Target, the HTH-type transcriptional regulator DegA: MTRQTRRLPGRRPTLDDVARGSGVSKSTVSRVINGEDKVRAEVVERVREVIAELGYVPNSAARQLVTRRNNAIAVVASQPQNRLFIDPFFDLHLRGIRKELVAHGAQPVLLFLEEPEEYPRVGDFLGGGHVDGALLFSLRADDPLPGMIDRLGLPAVFGGRPMLRDGEPVHDRVFVDADNRGGAREAVRHLLALGRQRVATITGPVEREASAFDRLDGYRDLLPDAPPRMIEHSDYTRHGGVTAMTALLDRCPDLDAVFVASDLMASGALQVLRERGRRVPDDVAVVGFDDLTPIAEHTDPPLTTVHQDIEGMGRLMARLLFSTEDLADAGARGTGSLPSSVVTPTRLVVRQSA

Starting minibinder: MKYKDLGYSKSELEFMLEIAQLAEKQLQEKIEELQEEAETGDSPYYTKEMLENFVEILEEYLEDTQDLIEEAEEAIEALS

Predicted complex (target, then binder):
């Protein structure tokens, strides 16, 4: 069994390997890597080809964190077109990130990646030595950013576990995420403990978001025989919650509970239940996810939901990033491997909706 | 931020400035969108309070980015 923080075994290519493969000196390879313009174009091209063939990762990013610091950290959000944010708690993440970065004397540079065409330009920025590291979140399934970060050798921490299109993990990445699966299990367990028997769920975008995929897994852990008609996929928006709850009630008018995988979607679901004359919790119990207090405390009724420490996760992302810089210090022999990924705990906050 | 002290070439600084200016433009556009949505009060995505909180933190990031742009411009000028 391979742990997420384990480094791959085997020999990594060295600067010497690139020099031998390119037919030039180590100092020439270093000039190419550092972007110096004293090197002929055909030599630059050959060196870059050898770097790509060998999978050589320059040590320049780690050196910048230890010996020369730009004090700039990229904060990169991969956001789909036509939505403001997929993650309705982006605000709290950004606050935690900025607070910790400023405490370390670093300058955040926030970049949005909305279209695949933008990836090469952002990759050039990240690889150009302009930032000391990167914090990346809202990644989609099969997002190319993890692979780009590996090739660039840039210290990086991911907000939310990176995943492949089929829900499988992207291995050997440092991430911070909430216990999405465990929190969803606790939400569903609560509904079952209330005696509810026809428990539906409204999910986030499970094909795109690891949080949505994992929250659906938590529902299925307790309800493995739930028929497809009890599961409605949505998009983490309030309007998506309205649409999904409408479809569920049309399909399953006798449902007596729903786990809604975000508070924002839950606010829309509650609107539909009220309009349809369903009393919450008496007729339909509702549990959300996030504990976004501007929503959860102000819905009608106030929302039972799964709490996650979103701001704290943002602070932890930045803290983990700065701990990785010790690994590049040539004088810090025996400092070991990259830090472990962190899954933060959740807890159910009981209000009136369930 | 001490870009002039870090040994960047003029071309490296100009590329860094280009990306920082992209970040600034994105932030300004997002802030404007959120402010307009907050004024209507009928967001399909967020409460007014959430929108105002988003604007607040994005404005802090915008200031950070504008500071970076200024330092990059000063470093470029120092190399002229």
């Amino acid at each position: 069994m391979t742990r997420q923080t384990r480094r791959l075994p085997g020999r990594r290519p060295t600067l010497d390997d690139v020099a031998r493969g390119s037919g030039v000196s180590k100092s020439t390879v270093s000039r190419v890597i550092n972007g110096e313009d004293k090197v002929r174009a055909e030599v630059v091209e050959r060196v870059r080809e050898v770097i790509a063939e060998l999978g050589y990762v320059p040590n320049s990013a780690a050196r910048q964190l230890v010996t020369r610091r730009n004090n700039a950290i990229a904060v990169v959000a991969s956001q789909p077109q036509n939505r403001l944010f997929i993650d309705p708690f982006f605000d709290l993440h950004l606050r935690g990130i900025r607070k910790e970065l400023v405490a370390h004397g670093a300058q955040p540079v926030l970049l949005f990646l909305e279209e695949p065409e933008e990836y090469p330009r952002v990759g050039d920025f990240l690889g150009g030595g302009h930032v000391d590291g990167a914090l990346l979140f809202s990644l989609r399934a099969d997002d190319p950013l993890p692979g780009m970060i590996d090739r660039l050798g840039l210290p990086a921490v991911f907000g939310g576990r990176p995943m492949l299109r089929d829900g499988e993990p992207v291995h050997d990445r440092v991430f911070v995420d909430a216990d999405n699966r465990g929190g969803a299990r606790e939400a569903v367990r609560h509904l079952l403990a209330l005696g509810r028997q026809r428990v539906a769920t409204i999910t986030g975008p499970v094909e795109r978001e690891a949080s949505a995929f994992d929250r659906l897994d938590g529902y299925r852990d307790l309800l493995p025989d739930a028929p497809p008609r009890m599961i409605e996929h949505s998009d983490y928006t309030r309007h998506g919650g309205v649409t999904a709850m409408t479809a569920l009630l049309d399909r399953c008018p006798d449902l007596d509970a729903v786990f809604v995988a975000s508070d924002l979607m839950a606010s829309g679901a509650l609107q539909v239940l009220r309009e349809r004359g369903r009393r919450v919790p008496d007729d339909v119990a509702v549990v959300g996810f996030d504990d976004l207090t501007p929503i959860a405390e102000h819905t009608d009724p106030p929302l039972t939901t799964v709490h996650q420490d979103i701001e704290g996760m943002g602070r932890l992302m930045a803290r983990l990033l700065f701990s990785t810089e010790d690994l590049a210090d040539a004088g810090a022999r025996g400092t070991g491997s990259l830090p472990s990924s962190v899954v933060t705990p959740t807890r159910l906050v009981v209000r009136q909706s369930a | 931020m001490k870009y002039k002290d870090l040994g960047y070439s003029k071309s490296e600084l100009e590329f860094m400035l280009e990306i920082a200016q992209l970040a600034e433009k994105q932030l300004q556009e997002k802030i404007e969108e959120l402010q307009e949505e907050a004024e209507t009060g009928d967001s399909p995505y967020y409460t007014k309070e959430m929108l105002e909180n988003f604007v607040e933190i994005l404005e802090e990031y915008l200031e950070d980015t504008q500071d970076l742009i200024e330092e990059a411009e000063e470093a470029i000028e120092a190399l002229s």

All structures and outcomes here come from computational prediction, and none has been measured in an experiment.

The first candidate, p.Glu60Gly, is predicted to impair binding severely. In the starting design, Glu60 on the binder's second helix lies against target Arg98 and forms a salt bridge with it. Glycine has no side chain to do either job and also tends to loosen a helix. The variant cannot be placed reliably on the target, so these possible causes remain unresolved.

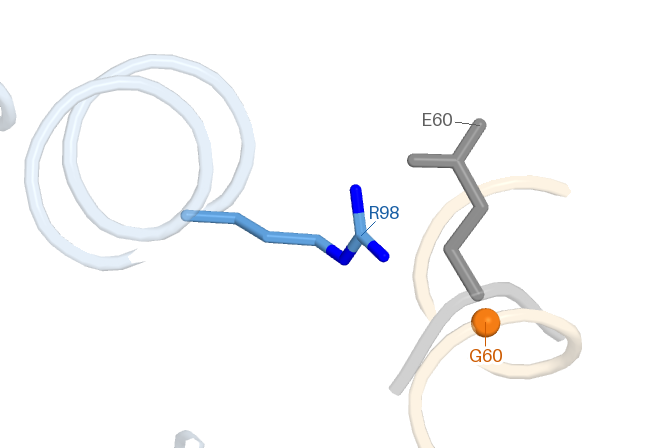
The change p.Glu60Gly is overlaid on the earlier pose near target Arg98, with the old side chain gray, the new residue orange and target residues blue. Only one of the repeated predictions is pictured each time, with dashes for its possible hydrogen bonds; the description keeps to bonds found in a majority of the models.

With p.Met16Ile, the starting design becomes a far poorer predicted binder. Met16, on the first helix, rests against target His130, whereas the isoleucine variant has no dependable bound structure. Both residues are hydrophobic, which suggests that methionine's reach and flexibility suit this spot better than a shorter, branched side chain.

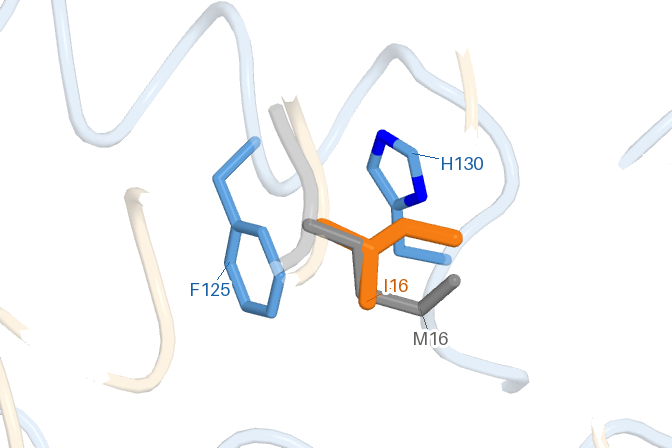
Here p.Met16Ile is superimposed on the earlier pose, beside target Phe125 and His130.

The change p.Tyr45Asp is predicted to destabilize the complex greatly. Tyr45 sits at the beginning of the binder's second helix and touches target Thr237. Aspartate replaces a broad ring with a small charged group that may be costly to shield from water, although the variant's pose is too uncertain to confirm this.

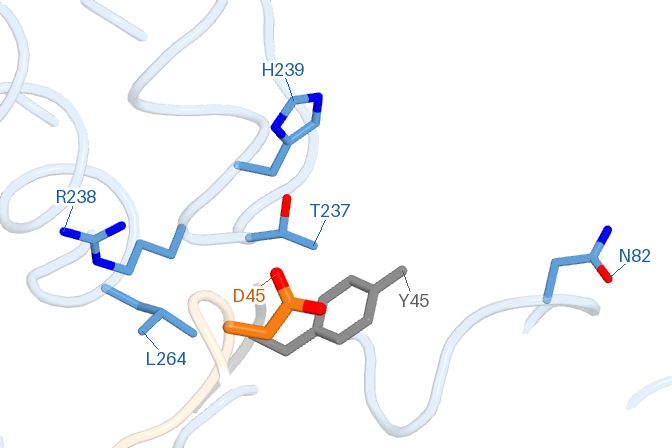
An overlay on the earlier pose shows p.Tyr45Asp near target Thr237, Arg238 and His239.

Next, p.Tyr61Glu gives a much poorer predicted binder. On the second helix, Tyr61 nestles among target Leu94, Arg98, Pro108 and Leu110 and hydrogen-bonds to the backbone of Leu94. No trustworthy pose emerges for the variant. Glutamate could in principle pair with the arginine, but probably cannot replace an aromatic ring in these largely nonpolar surroundings.

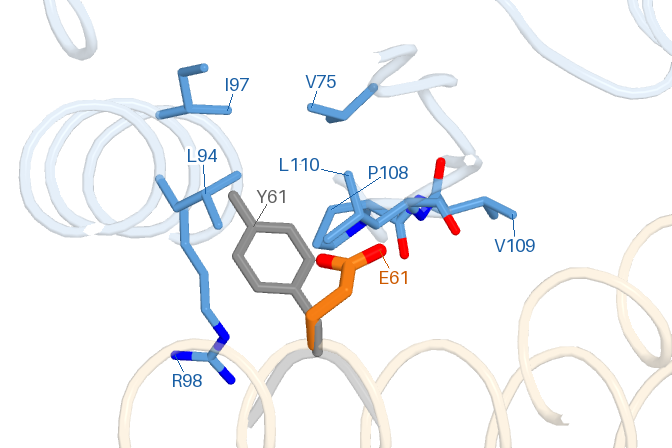
Target Leu94, Arg98, Pro108 and Leu110 surround p.Tyr61Glu, drawn on the earlier pose.

The candidate carrying p.Lys30Trp is predicted to impair binding. Lys30, on the first helix, lies along target Phe112 and makes a salt bridge with target Glu114. Tryptophan removes the charge and adds a rigid, bulky ring. Either might explain the result, since it is unclear where this variant would sit.

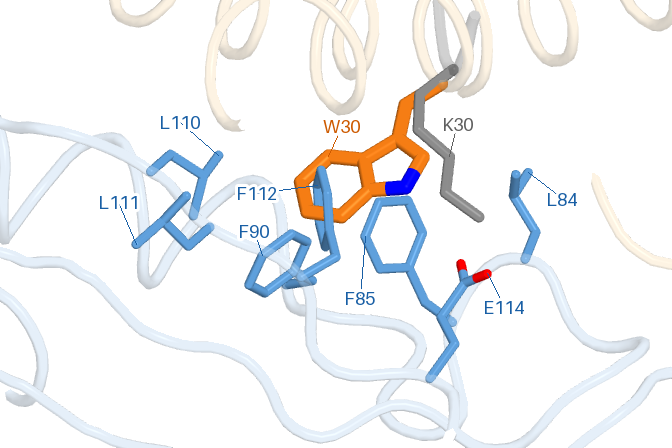
The earlier pose is used to show p.Lys30Trp with target Leu84, Phe112 and Glu114.

For p.Gln26Met, the prediction is that binding is greatly impaired. Gln26, also on the first helix, contacts target Phe112 and hydrogen-bonds to its backbone. Methionine is similar in size but lacks the amide, so losing that bond is a plausible cause. The variant has no reliable pose against which to check the idea.

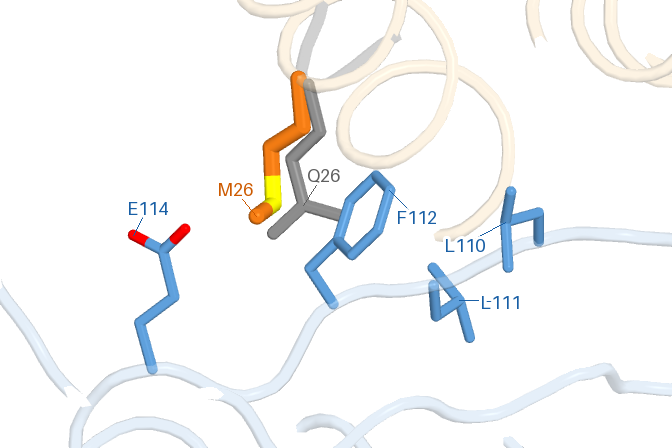
Target Leu110, Leu111, Phe112 and Glu114 are shown with p.Gln26Met, overlaid on the earlier pose.

Introducing p.Leu68Gln is predicted to destabilize the complex markedly. Leu68, well along the second helix, only grazes target Val109, and the variant's placement is uncertain. The contacts do not explain so large an effect. Leucine may help hold the binder's own helices together, a role less suited to polar glutamine.

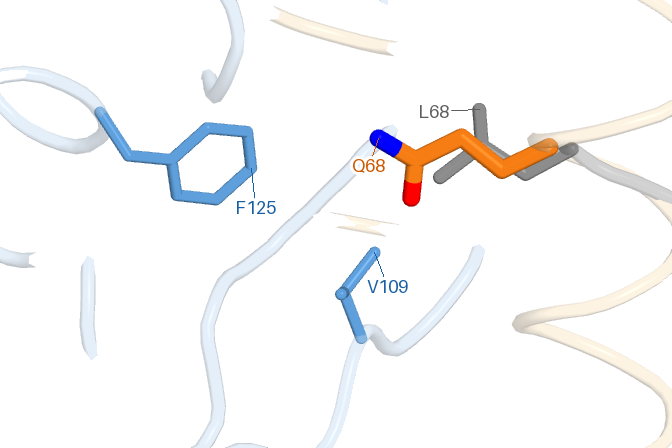
Laid onto the earlier pose, p.Leu68Gln appears near target Val109 and Phe125.

The candidate p.Phe54Tyr is a poorer predicted binder. Phe54, on the binder's second helix, sits against target Phe85, Phe90 and Asp91. Tyrosine adds only a hydroxyl, which may crowd this largely aromatic site or be buried without a partner, though the variant's modelled position is too doubtful to tell. The starting sequence remains the best design so far.

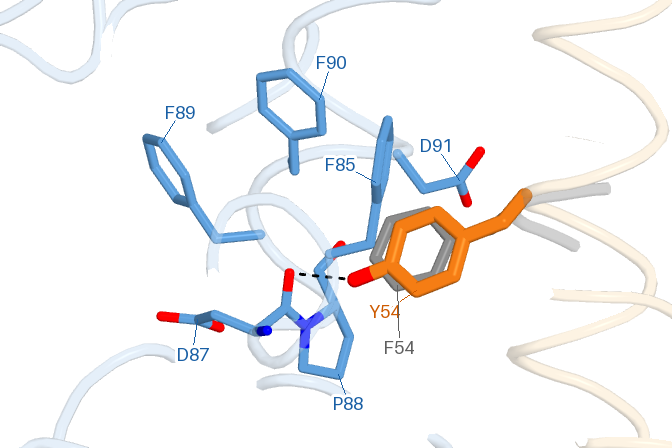
Target Phe85, Pro88, Phe90 and Asp91 are shown around p.Phe54Tyr.

The change p.Thr47Val is predicted to improve binding greatly. Thr47, early in the second helix, has no consistent contact with the target, while valine settles against target Leu264. Swapping a hydroxyl for a methyl group preserves the shape and probably gives the leucine a more compatible, nonpolar neighbor.

Nearby contacts shift too. Binder Tyr46 leaves target Phe85 for Ile295 and His298, and binder Tyr45 loses target Thr237. Binder Pro44 gives up its backbone hydrogen bond with target His239 and comes to rest on target Arg238. The benefit may therefore reflect a resettling of this whole end of the binder. Val47 is carried forward in the best design so far.

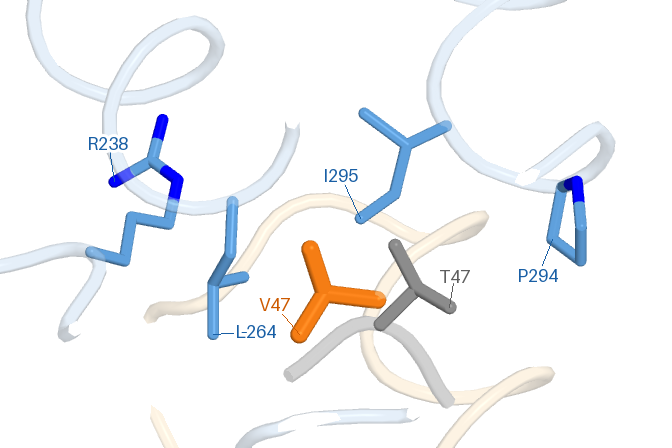
The change p.Thr47Val is shown with target Arg238, Leu264, Pro294 and Ile295.

Added to the Val47 design, p.Leu51Trp leaves predicted binding about the same. Leu51 on the second helix touches target Ile86, and tryptophan extends that contact to Asp87, Pro88 and Leu264. Meanwhile, binder Leu6 loses target Arg69 and binder Leu68 loses target Gln107. These distant losses may offset the broader local packing, and leucine stays.

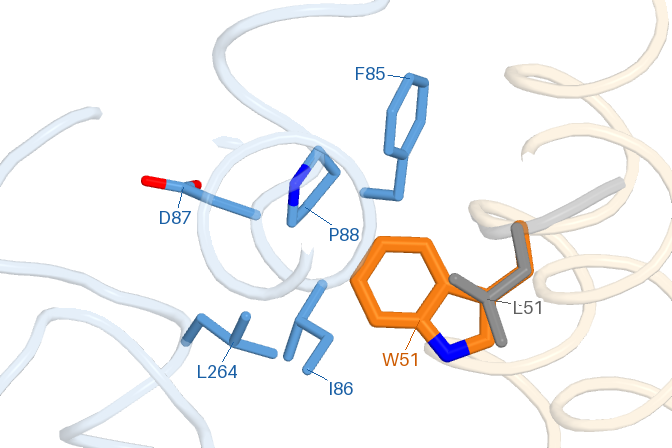
Target Ile86, Asp87, Pro88 and Leu264 are drawn around p.Leu51Trp.

The candidate with p.Glu60Tyr is neither a better nor a poorer predicted binder, and is set aside. Tyrosine still lies against target Arg98, but without the salt bridge. Binder Phe54 also loses target Phe85, and binder Leu68 loses target Gln107. Alongside the glycine result, this suggests that packing or helix support matters more than charge at position 60, though glycine was tried without Val47.

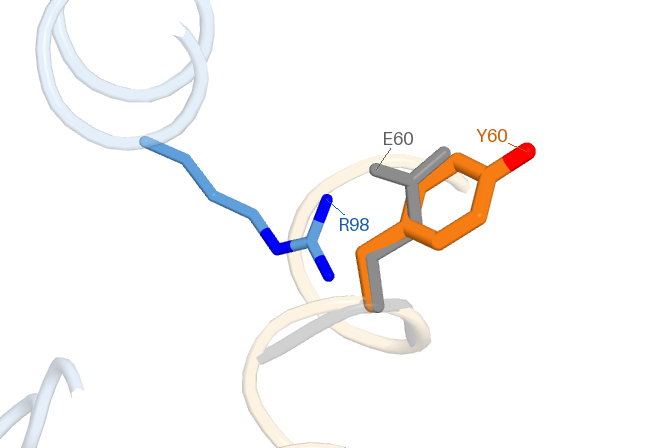
The change p.Glu60Tyr appears beside target Arg98.

With p.Ala20Phe, the complex is predicted to become more stable. Ala20 on the first helix makes no lasting target contact, whereas phenylalanine reaches target Val109 and Phe125. The ring probably covers a hydrophobic patch that alanine is too short to reach.

Elsewhere, binder Phe15 gains target Arg121, binder Ala23 gains target Leu111, and binder Met50 trades target Ile295 for Leu264. Binder Met16 and Leu27 lose target Phe125 and Phe112, respectively. Phe20 joins Val47 in the best design so far.

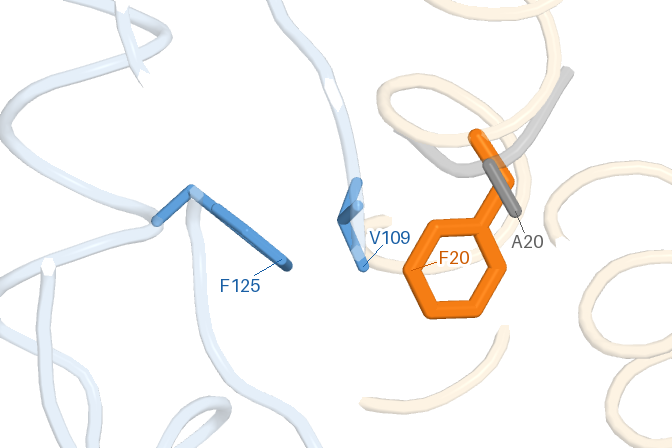
Target Val109 and Phe125 are shown next to p.Ala20Phe.

Against that design, p.Glu18Asp makes little difference to predicted binding. Both glutamate and aspartate form a salt bridge from the first helix to target Arg121, although binder Phe15 loses contact with that arginine in the variant. The pairing seems to tolerate either side-chain length, and Glu18 is retained.

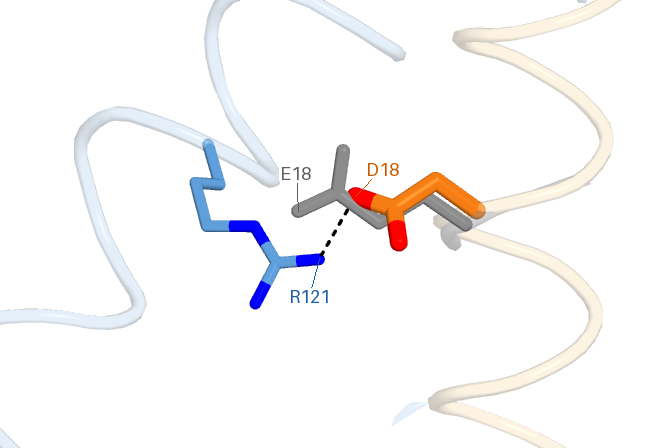
This view shows p.Glu18Asp with target Arg121.

With p.Glu37Leu, the predicted stability of the complex is essentially unchanged. Glu37, late in the first helix, only brushes target Leu84, and leucine finds no persistent partner. Binder Phe15 again loses target Arg121. A hydrophobic side chain apparently offers little at this edge of the interface, so the change is not kept.

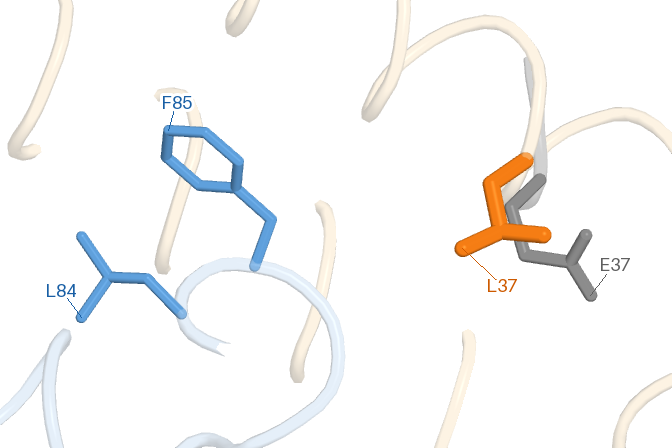
The change p.Glu37Leu is drawn near target Leu84 and Phe85.

The candidate p.Glu12Phe is a comparable predicted binder to the best design so far. Glu12 on the first helix scarcely reaches target His130, while phenylalanine lies against both Gly129 and His130. Binder Phe54 gains target Ile86, but binder Tyr8 loses its hydrogen bond to the Gly129 backbone and binder Met50 loses target Leu264. The gains and losses may cancel, and Glu12 remains.

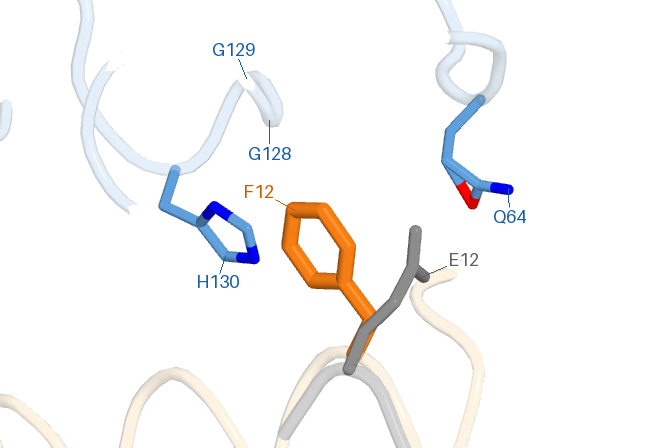
Target Gln64, Gly128, Gly129 and His130 appear with p.Glu12Phe.

Introducing p.Asp67Trp is predicted to have no appreciable effect on binding. On the second helix, tryptophan turns aspartate's glancing contact with target Gln107 into fuller packing. Binder Phe54 gains target Ile86, while binder Phe15 loses target Arg121. Covering a polar glutamine with a large ring may bring little benefit, and Asp67 stays.

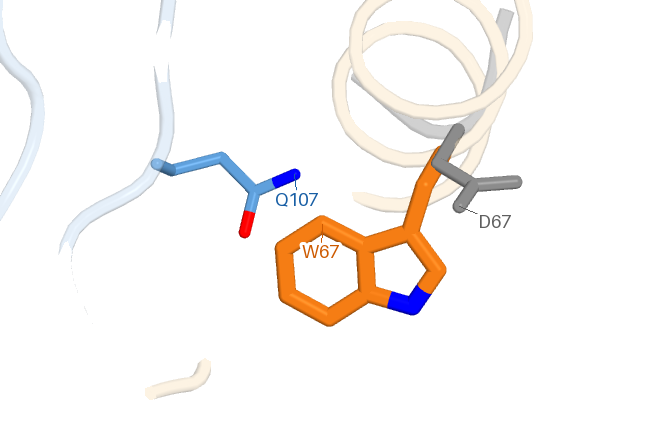
Here p.Asp67Trp is shown beside target Gln107.

The change p.Glu33Lys is predicted to be roughly neutral for binding. Glu33 on the first helix makes only marginal contact with target Arg83 and Leu84, while lysine leans on target Phe85. Neither forms a salt bridge with the target, which may explain why reversing the charge matters so little. The change is not carried forward.

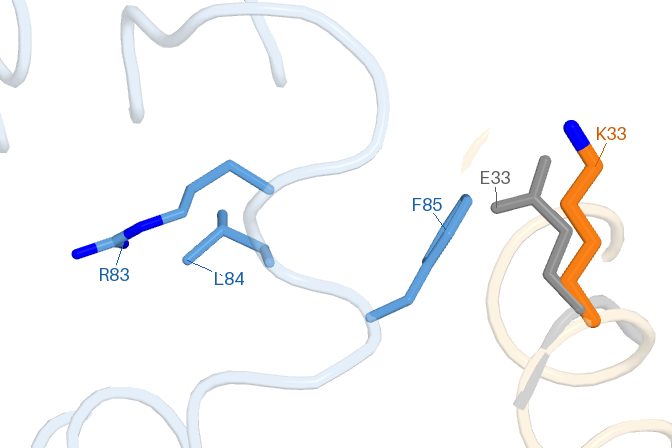
Target Arg83, Leu84 and Phe85 are drawn with p.Glu33Lys.

The best design overall is p.Ala20Phe/p.Thr47Val, a far better predicted binder than the starting design, with a confidently modelled interface.

Its sequence: MKYKDLGYSKSELEFMLEIFQLAEKQLQEKIEELQEEAETGDSPYYVKEMLENFVEILEEYLEDTQDLIEEAEEAIEALS

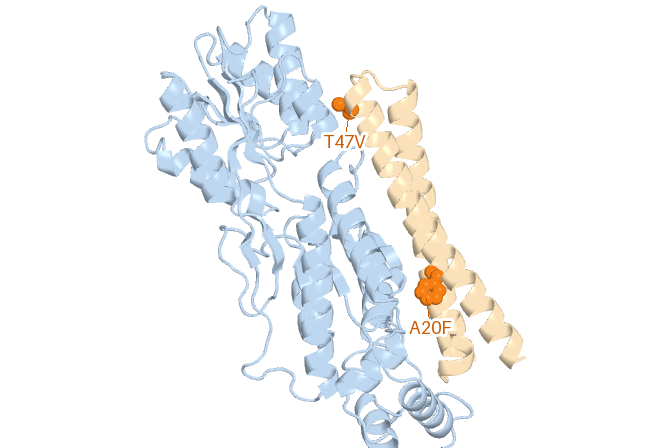
The whole final complex shows the target in pale blue and the binder in pale orange, with the side chains of p.Ala20Phe/p.Thr47Val as orange spheres.

For DegA, the predictions favor a binder whose two helices present hydrophobic side chains, supported by hydrogen bonds to the target's backbone. The clearest gains come from a compact nonpolar residue at binder position 47, against target Leu264, and an aromatic ring at position 20, against target Val109 and Phe125.

They also favor keeping binder Tyr61 among target Leu94, Arg98, Pro108 and Leu110, an unsubstituted phenylalanine at 54 against target Phe90 and Asp91, the amide of Gln26 at the backbone of target Phe112, and flexible Met16 beside target His130. Binder position 60 appears to need a side chain that lies along target Arg98, and either glutamate or tyrosine serves. Binder Lys30, Tyr45 and Leu68 are worth preserving, although they were tested only in the starting design and their contacts differ in the final one.

The predictions argue against glycine at binder position 60, acidic replacements for the tyrosines at 45 and 61, and extra bulk at 30 or 54. Large rings at 12, 51 and 67 add local contacts without improving predicted binding, so added surface alone is not enough.